How does a small protein grip a surface where positively charged arginines and lysines sit beside exposed nonpolar side chains? Burying the nonpolar groups is favourable, but any charge that loses its water needs a new partner. That is the problem facing a 63-residue minibinder against a Tyr recombinase domain-containing protein from Pseudomonadota.

Target sequence: MKQARILSSSEFKRVMAVIDAHRYAERNRAIFQLSFRAGMRACEISSLRIADVVDTEYIVKKEIVLEAHMTKGSERSRVIVSTALQKELQRYVDAVCESKAPNLPFVRSQKGGFFSSLTIVQLFAKFYAKAGISGASSHSGRRQFITTLAENQINMRVIQALARHRNMTTTARYIYVNDVKLQRAVEVVGF

Starting binder: PSHLSPRGQLDHFLAEEAAESARDYARALRIPPEEGAKYTKVELMAIAAREPSKQGDVSDDDQ

Co-folded model of the target and the binder:
């Protein structure tokens, strides 16, 4: 039953500091922020285009629509963007994405293409190792996102919607959770 | 699931996420699902750590 563990506030700050000291700090910070603040999976992060994240004026949207091919559930879903996440992503957009065509990858390799999901997995593992954090993986941020919401007494139906959970309790429950409730709930995620 | 307490629902949800995580590693390594089920998550993580960038991905060599 022991799986990816949750990071302490000091551990999260430590891995962010390590990222900030390496090349592509803005991109790599954005990748970690998407994982921890939105519960995004590696395959979802790797598939994002700039236009998925920003509007036509390059302002980060309050939600990111994931098309069916981007998700494991084969259904369209929505990532709800907290104020804190929006601020982090806007810094990245302003520094790196502002002059780029909207169909280009949101997080880009040195050569300008999409990362594979394996490369995103390896990027998480590399920075956790550099930060001296054992037992963490590309899913640790998603687990922490879910756990933090539950610890803040967010209703499980809302958590399922925010995490875009697809299986066993059956789907579609997020349909009747309104956007205001979702937006309020995601704001409790912090470090 | 919906008959469980809030804590029981969370525990169930997190167990599903752990199983999904192992499947995600196997998928990222292009291991078929039935073969990937033979590994623990820790084993899959170790395989991923040893795997060089050998596929046609556009990867960042100087991470």
């Amino acid at each position: 039953m022991k799986q990816a563990r949750i990071l302490s506030s000091s551990e999260f700050k430590r891995v962010m500091a390590v990222i900030d000291a390496h090349r592509y700090a803005e991109r790599n910070r954005a990748i970690f922020q998407l994982s921890f603040r939105a519960g995004m999976r590696a395959c979802e992060i790797s598939s994002l285009r700039i236009a998925d994240v920003v509007d036509t004026e390059y302002i980060v949207k309050k939600e990111i629509v994931l098309e069916a091919h981007m998700t494991k559930g084969s259904e369209r879903s929505r990532v709800i963007v907290s104020t804190a996440l929006q601020k982090e992503l806007q810094r990245y957009v302003d520094a790196v994405c502002e002059s780029k065509a909207p169909n280009l990858p949101f997080v880009r390799s040195q050569k300008g293409g999409f990362f594979s999901s394996l490369t995103i997995v390896q990027l998480f593992a590399k920075f956790y190792a550099k930060a001296g954090i054992s037992g963490a993986s590309s899913h640790s941020g998603r687990r922490q996102f879910i756990t933090t919401l539950a610890e803040n007494q967010i209703n499980m139906r809302v958590i399922q919607a925010l995490a875009r959970h697809r299986n066993m309790t059956t789907t579609a429950r997020y349909i009747y959770v309104n956007d205001v409730k979702l937006q309020r709930a995601v704001e409790v995620v912090g470090f | 699931p919906s008959h469980l307490s809030p804590r029981g629902q969370l525990d169930h949800f997190l167990a599903e996420e752990a199983a999904e995580s192992a499947r995600d590693y196997a998928r990222a390594l292009r291991i078929p699902p039935e073969e990937g089920a033979k590994y623990t998550k820790v084993e899959l993580m170790a395989i991923a750590a040893r795997e060089p960038s050998k596929q046609g991905d556009v990867s960042d060599d100087d991470q």

All structures and binding effects here are computed, not measured, and may be mistaken. Each design makes one or more swaps in the current lead, the best binder so far, and is compared with it.

Are leucine 14 to proline and leucine 29 to alanine together predicted to weaken the starting binder?

Result: Yes, predicted binding is weaker. In the binder's first helix, Leu14 rests against target Arg143 and Ile146, while Leu29 grazes target Leu118. The variant cannot be placed reliably. Proline may disrupt the helix, but the swaps' effects cannot be separated.

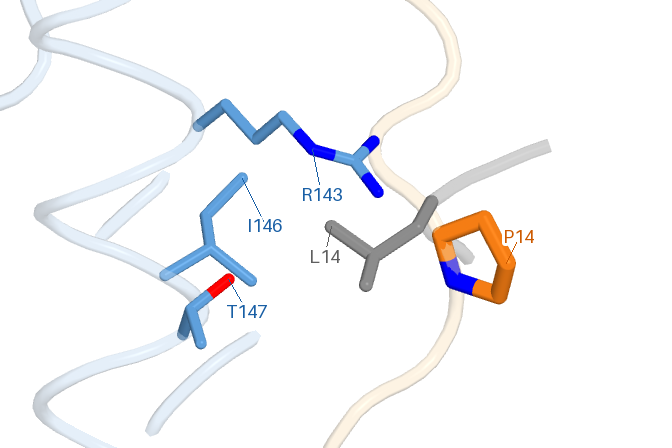
Leucine 14 to proline, overlaid on the earlier pose near target Arg143 and Ile146, with the old side chain gray, the new orange and target residues blue. Dashes in these pictures mark polar contacts in a single prediction; a bond that most other predictions lack is treated as absent in the text.

Would glutamate 17 to arginine be expected to reduce binding?

Result: Yes, it is expected to bind less well. Binder Glu17 forms a salt bridge with target Arg142 and a hydrogen bond to target His165. No dependable pose emerges for the variant, but arginine plausibly turns that attraction into repulsion.

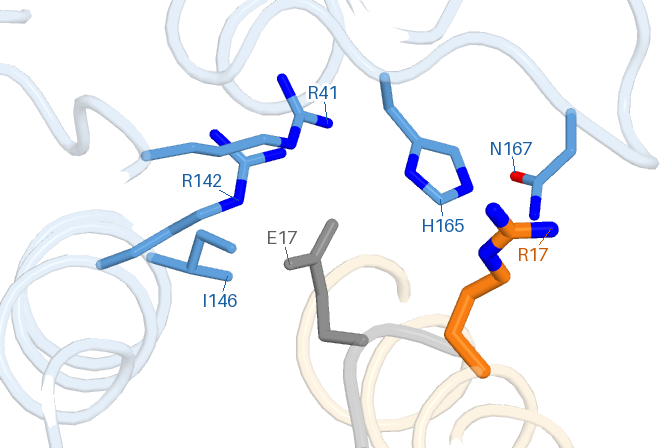
Glutamate 17 to arginine, overlaid on the earlier pose near target Arg142 and His165.

Does phenylalanine 13 to tyrosine favour or disfavour modelled binding?

Result: It is predicted to disfavour binding. Binder Phe13 nestles against target Ile146, Ile159, Ala163 and His165. Tyrosine's placement is uncertain, but its hydroxyl may be costly to bury in this largely nonpolar patch.

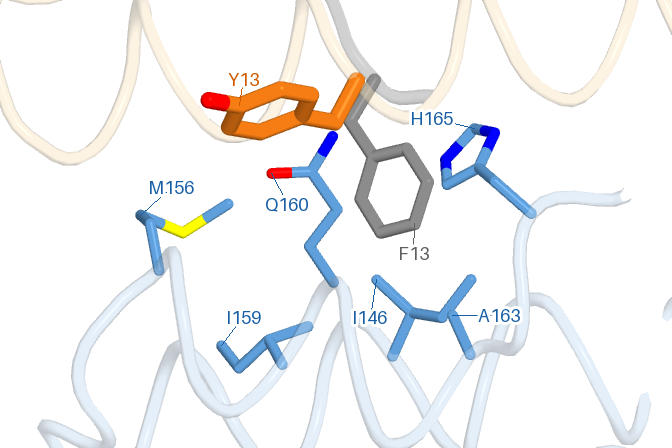
Phenylalanine 13 to tyrosine, with target Ile146, Ile159, Ala163 and His165.

Is lysine 41 to leucine predicted to make a weaker binder?

Result: No, a stronger one is predicted, and it becomes the current lead. From the third helix, lysine skims target Gln3, Ala4 and Ser137, whereas leucine skims target Lys2 and His139. Such light contacts suggest the benefit comes from removing a positive charge near a positive surface. Elsewhere, binder Glu20 gains a salt bridge to target Arg166, while binder Phe13 and Ala28 lose some packing.

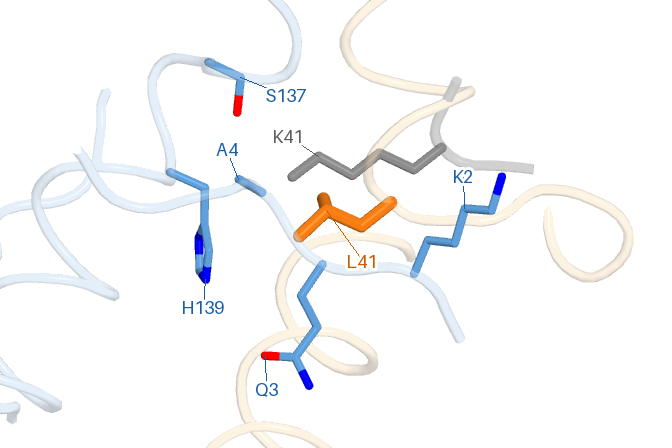
Lysine 41 to leucine, with target Lys2, Gln3 and His139.

Would methionine 45 to histidine be expected to give poorer binding?

Result: No, it is expected to bind far better, and the swap is kept. Methionine, in the third helix, simply leans on target Ser137. Histidine retains that contact, reaches target Ala125 and hydrogen-bonds to the backbone of target Ala136. Binder Tyr25 also gains a bond to the backbone of target Ser138. A ring that both packs and bonds seems to suit this partly polar spot.

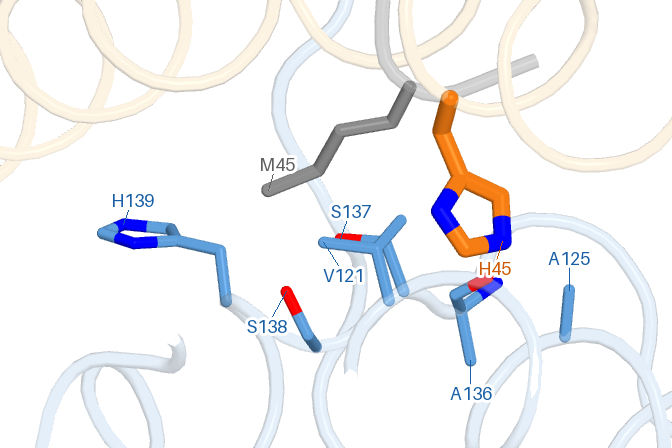
Methionine 45 to histidine, with target Ala125, Ala136 and Ser137.

Does glutamine 55 to aspartate help or hinder computed binding?

Result: Neither, by prediction, so the current lead stands. This loop residue trades hydrogen bonds with the target's Thr119 and Ser116 backbone for contact with its Ser109. Those bonds may be worth little, or their loss may be offset.

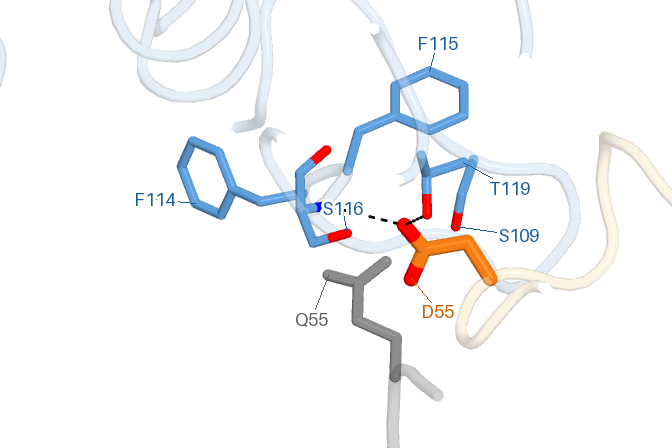
Glutamine 55 to aspartate near target Ser109, Ser116 and Thr119, with the old binder overlaid on the new pose.

Does pairing glutamate 51 to threonine with glutamine 55 to aspartate lower predicted affinity?

Result: No, modelled binding is stronger, and both swaps carry forward. Binder position 51 keeps its backbone hydrogen bond to target Gln122, while Asp55 rests against target Thr119 without glutamine's hydrogen bonds. Since aspartate alone makes no difference, threonine or the combination presumably matters, though the contacts do not show why.

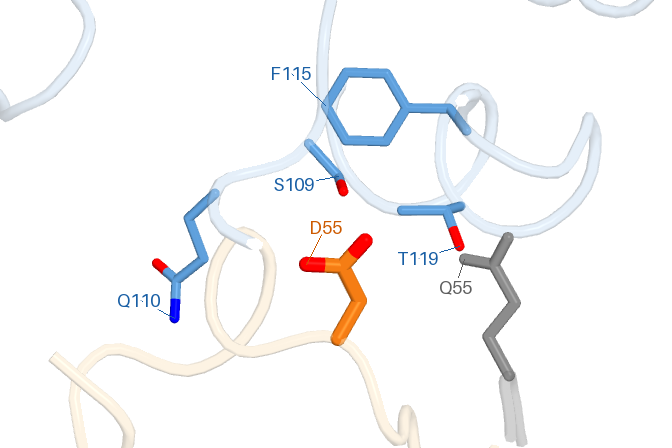
Glutamine 55 to aspartate near target Ser109 and Thr119, with the old binder overlaid on the new pose.

Would valine 42 to alanine be expected to bind less well than the current lead?

Result: No, comparable binding is expected, and the swap is not kept. Valine lies against target Lys2 and Gln3, while alanine makes no lasting contact, so that packing appears dispensable.

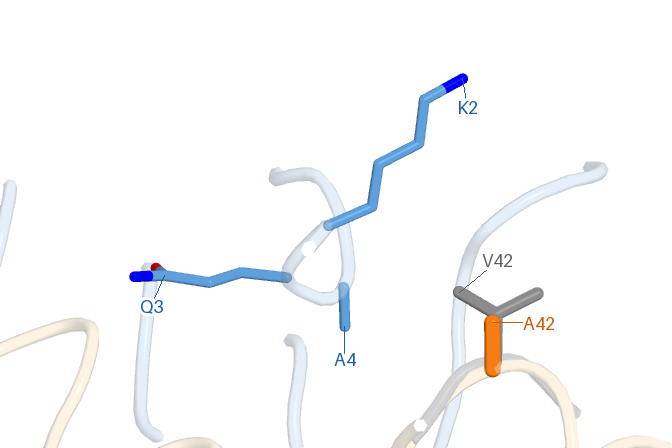
Valine 42 to alanine, with target Lys2, Gln3 and Ala4.

Is tyrosine 25 to valine favourable or unfavourable?

Result: Neither is predicted, so tyrosine stays. It packs against target Val121 and hydrogen-bonds to target Ser138, whereas valine only brushes Val121. Binder His45 leaves target Ala125 and Ala136 to bond with Ser138, which may compensate.

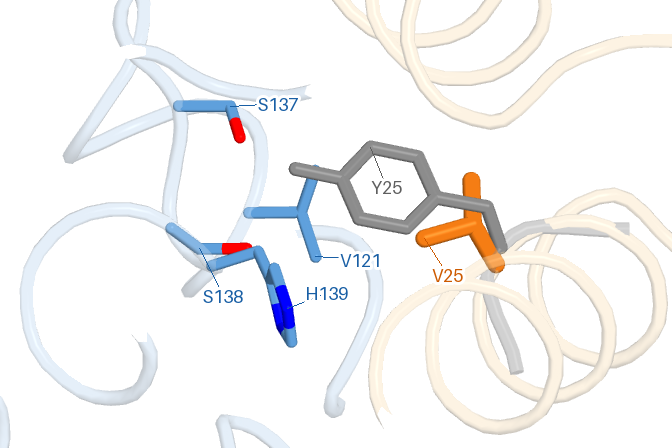
Tyrosine 25 to valine, with target Val121 and Ser138.

Does phenylalanine 13 to leucine weaken predicted binding?

Result: No, computed binding is about the same, and the current lead stands. Leucine keeps the ring's contacts with target Ile146, Gln160 and His165, though not Met156. Set beside the tyrosine design, this suggests that nonpolar character matters more than an aromatic ring.

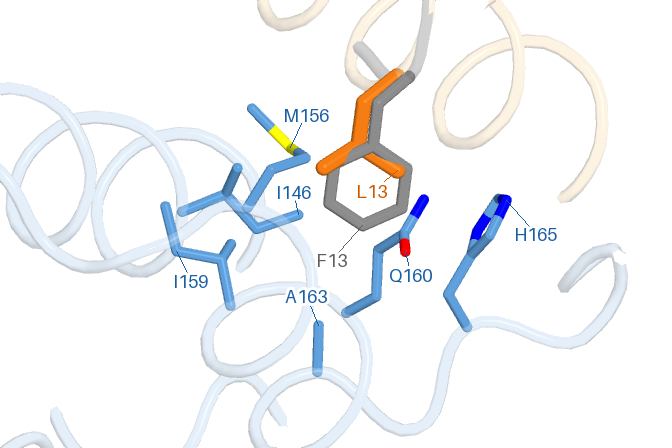
Phenylalanine 13 to leucine, with target Ile146, Met156, Gln160 and His165.

Would arginine 27 to methionine be expected to lower affinity?

Result: No, similar affinity is expected, and arginine stays. Binder Arg27 sits near the like charge of target Lys72, and methionine packs against that lysine instead. Perhaps water already screens the repulsion, leaving little to gain.

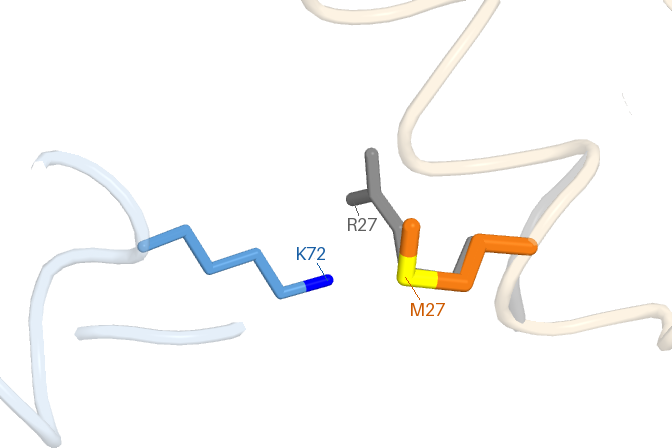
Arginine 27 to methionine, with target Lys72.

Do phenylalanine 13 to glutamine and tyrosine 25 to leucine favour or disfavour modelled binding?

Result: They are predicted to disfavour it greatly. Binder Gln13 hydrogen-bonds to target Gln160 and His165 but gives up target Ile146 and Met156. Binder Leu25 holds target Val121 without bonding to target Ser138, and binder Glu20 loses its salt bridge to target Arg41. Since position 25 tolerates valine, polarity at 13 is the likelier cause, though neither swap is tested alone.

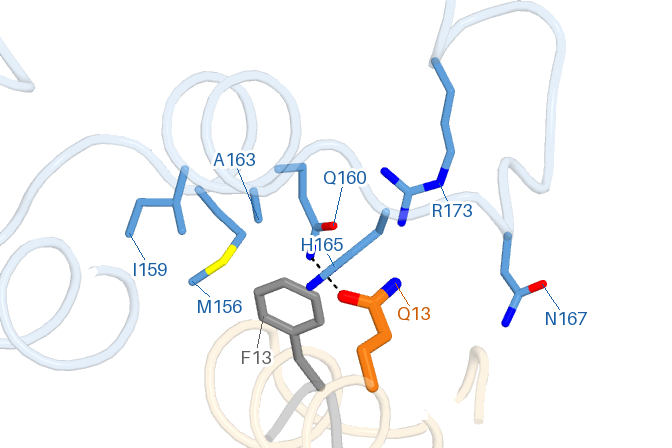
Phenylalanine 13 to glutamine, with target Met156, Gln160 and His165.

Is alanine 18 to serine predicted to make a weaker binder?

Result: No, predicted binding is essentially unchanged, and alanine stays. Both small side chains sit against target Gln3, and the hydroxyl apparently adds little.

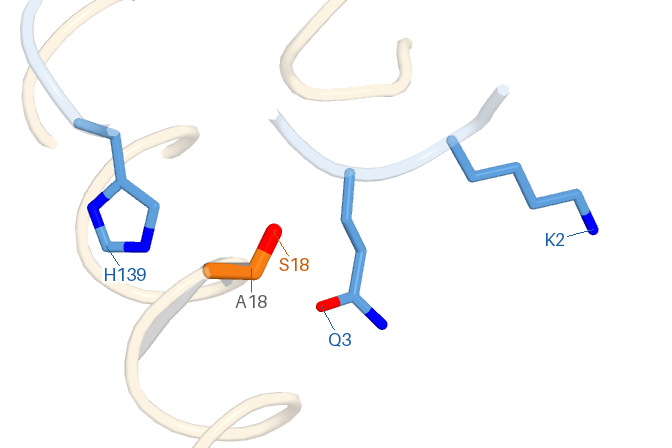
Alanine 18 to serine, with target Lys2, Gln3 and His139.

Would a design with alanine 48 to valine plus glutamine 63 to phenylalanine be expected to bind less well?

Result: Yes, its predicted binding is weaker. Binder Val48 keeps the backbone bond to target Gln122 and adds packing there and on target Leu118 and Val121. However, binder Phe63 loses glutamine's hold on target Arg23, and binder Asp57 loses links to target Arg27, Gln110 and Phe115. Loosening the binder's tail may outweigh the added packing, but neither swap is isolated.

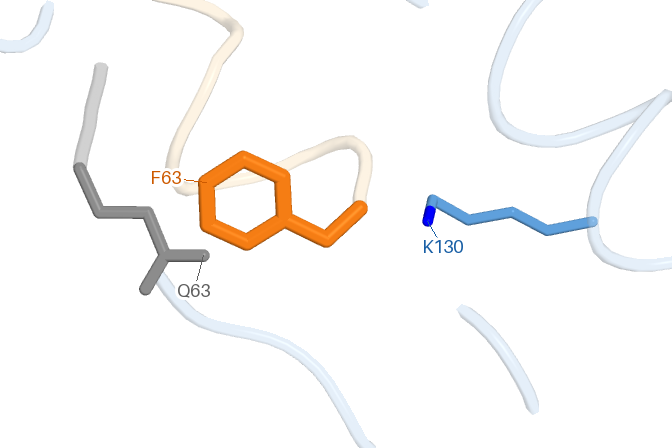
Glutamine 63 to phenylalanine near target Lys130, with the old binder overlaid on the new pose.

Do tyrosine 25 to methionine and leucine 41 to lysine help or hinder?

Result: They greatly hinder modelled binding. Binder Met25 loses the bonds to target Ser138, and Lys41 only grazes target His139, where leucine packs in the current lead. Binder Ser21 and His45 also lose hydrogen bonds. The restored positive charge probably contributes, given the earlier comparison at 41, but methionine may share the cost.

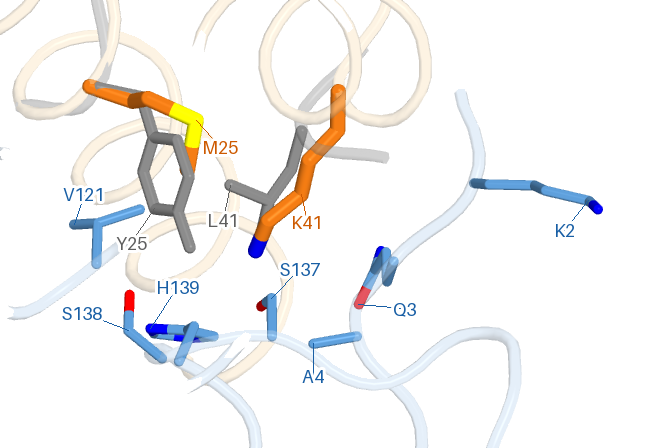
Leucine 41 to lysine and tyrosine 25 to methionine, with target Val121, Ser138 and His139.

Do glutamate 17 to aspartate and tyrosine 25 to valine weaken computed binding?

Result: No, predicted binding is comparable, and neither is kept. Binder Asp17 loses the hydrogen bond to target His165 but preserves the salt bridge with target Arg142, while Val25 behaves as it does alone. Recall arginine at 17: negative charge seems to matter more than length.

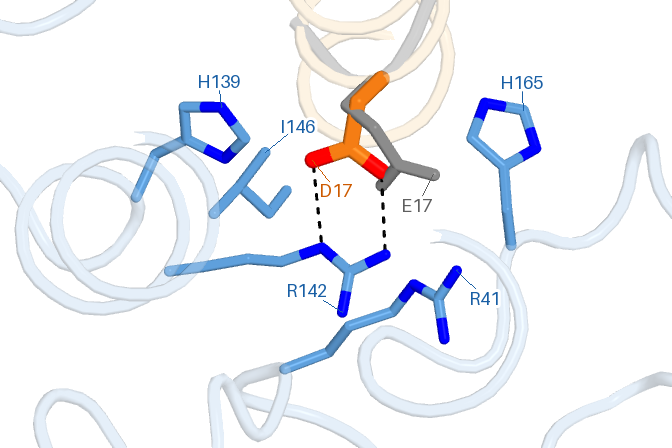
Glutamate 17 to aspartate, with target Arg142 and His165.

The best design overall combines lysine 41 to leucine, methionine 45 to histidine, glutamate 51 to threonine and glutamine 55 to aspartate. It is predicted to bind far better than the start, with a confidently modelled interface.

Final binder: PSHLSPRGQLDHFLAEEAAESARDYARALRIPPEEGAKYTLVELHAIAARTPSKDGDVSDDDQ

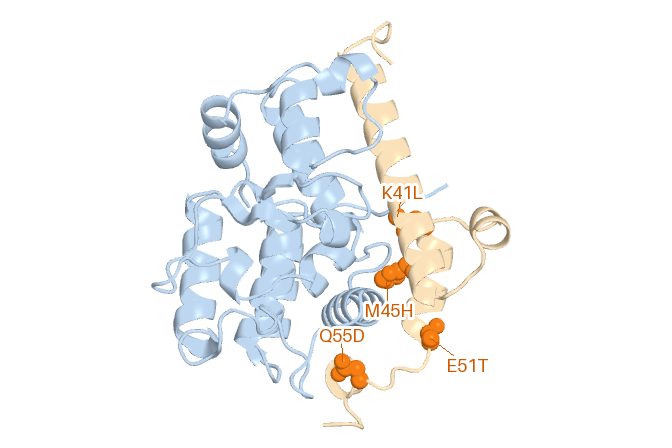
The whole final complex, with the target pale blue, the binder pale orange and side chains that differ from the start as orange spheres.

What, then, does this target want? On the binder's first helix, the predictions favour phenylalanine or leucine at 13, with Leu14 alongside on target Ile146, and a negative charge at 17 facing target Arg142. On the third helix, they favour nonpolar leucine at 41 and hydrogen-bonding histidine at 45. In the tail, they favour Thr51 with Asp55, and probably the polar contacts of Asp57 and Gln63 with target arginines.

Binder positions 18, 25, 27 and 42 tolerate the single swaps tried. The predictions argue against positive charge at 17 or 41 and polar groups at 13, and, less certainly because the swaps come in pairs, against proline in the first helix or phenylalanine at the tail's tip.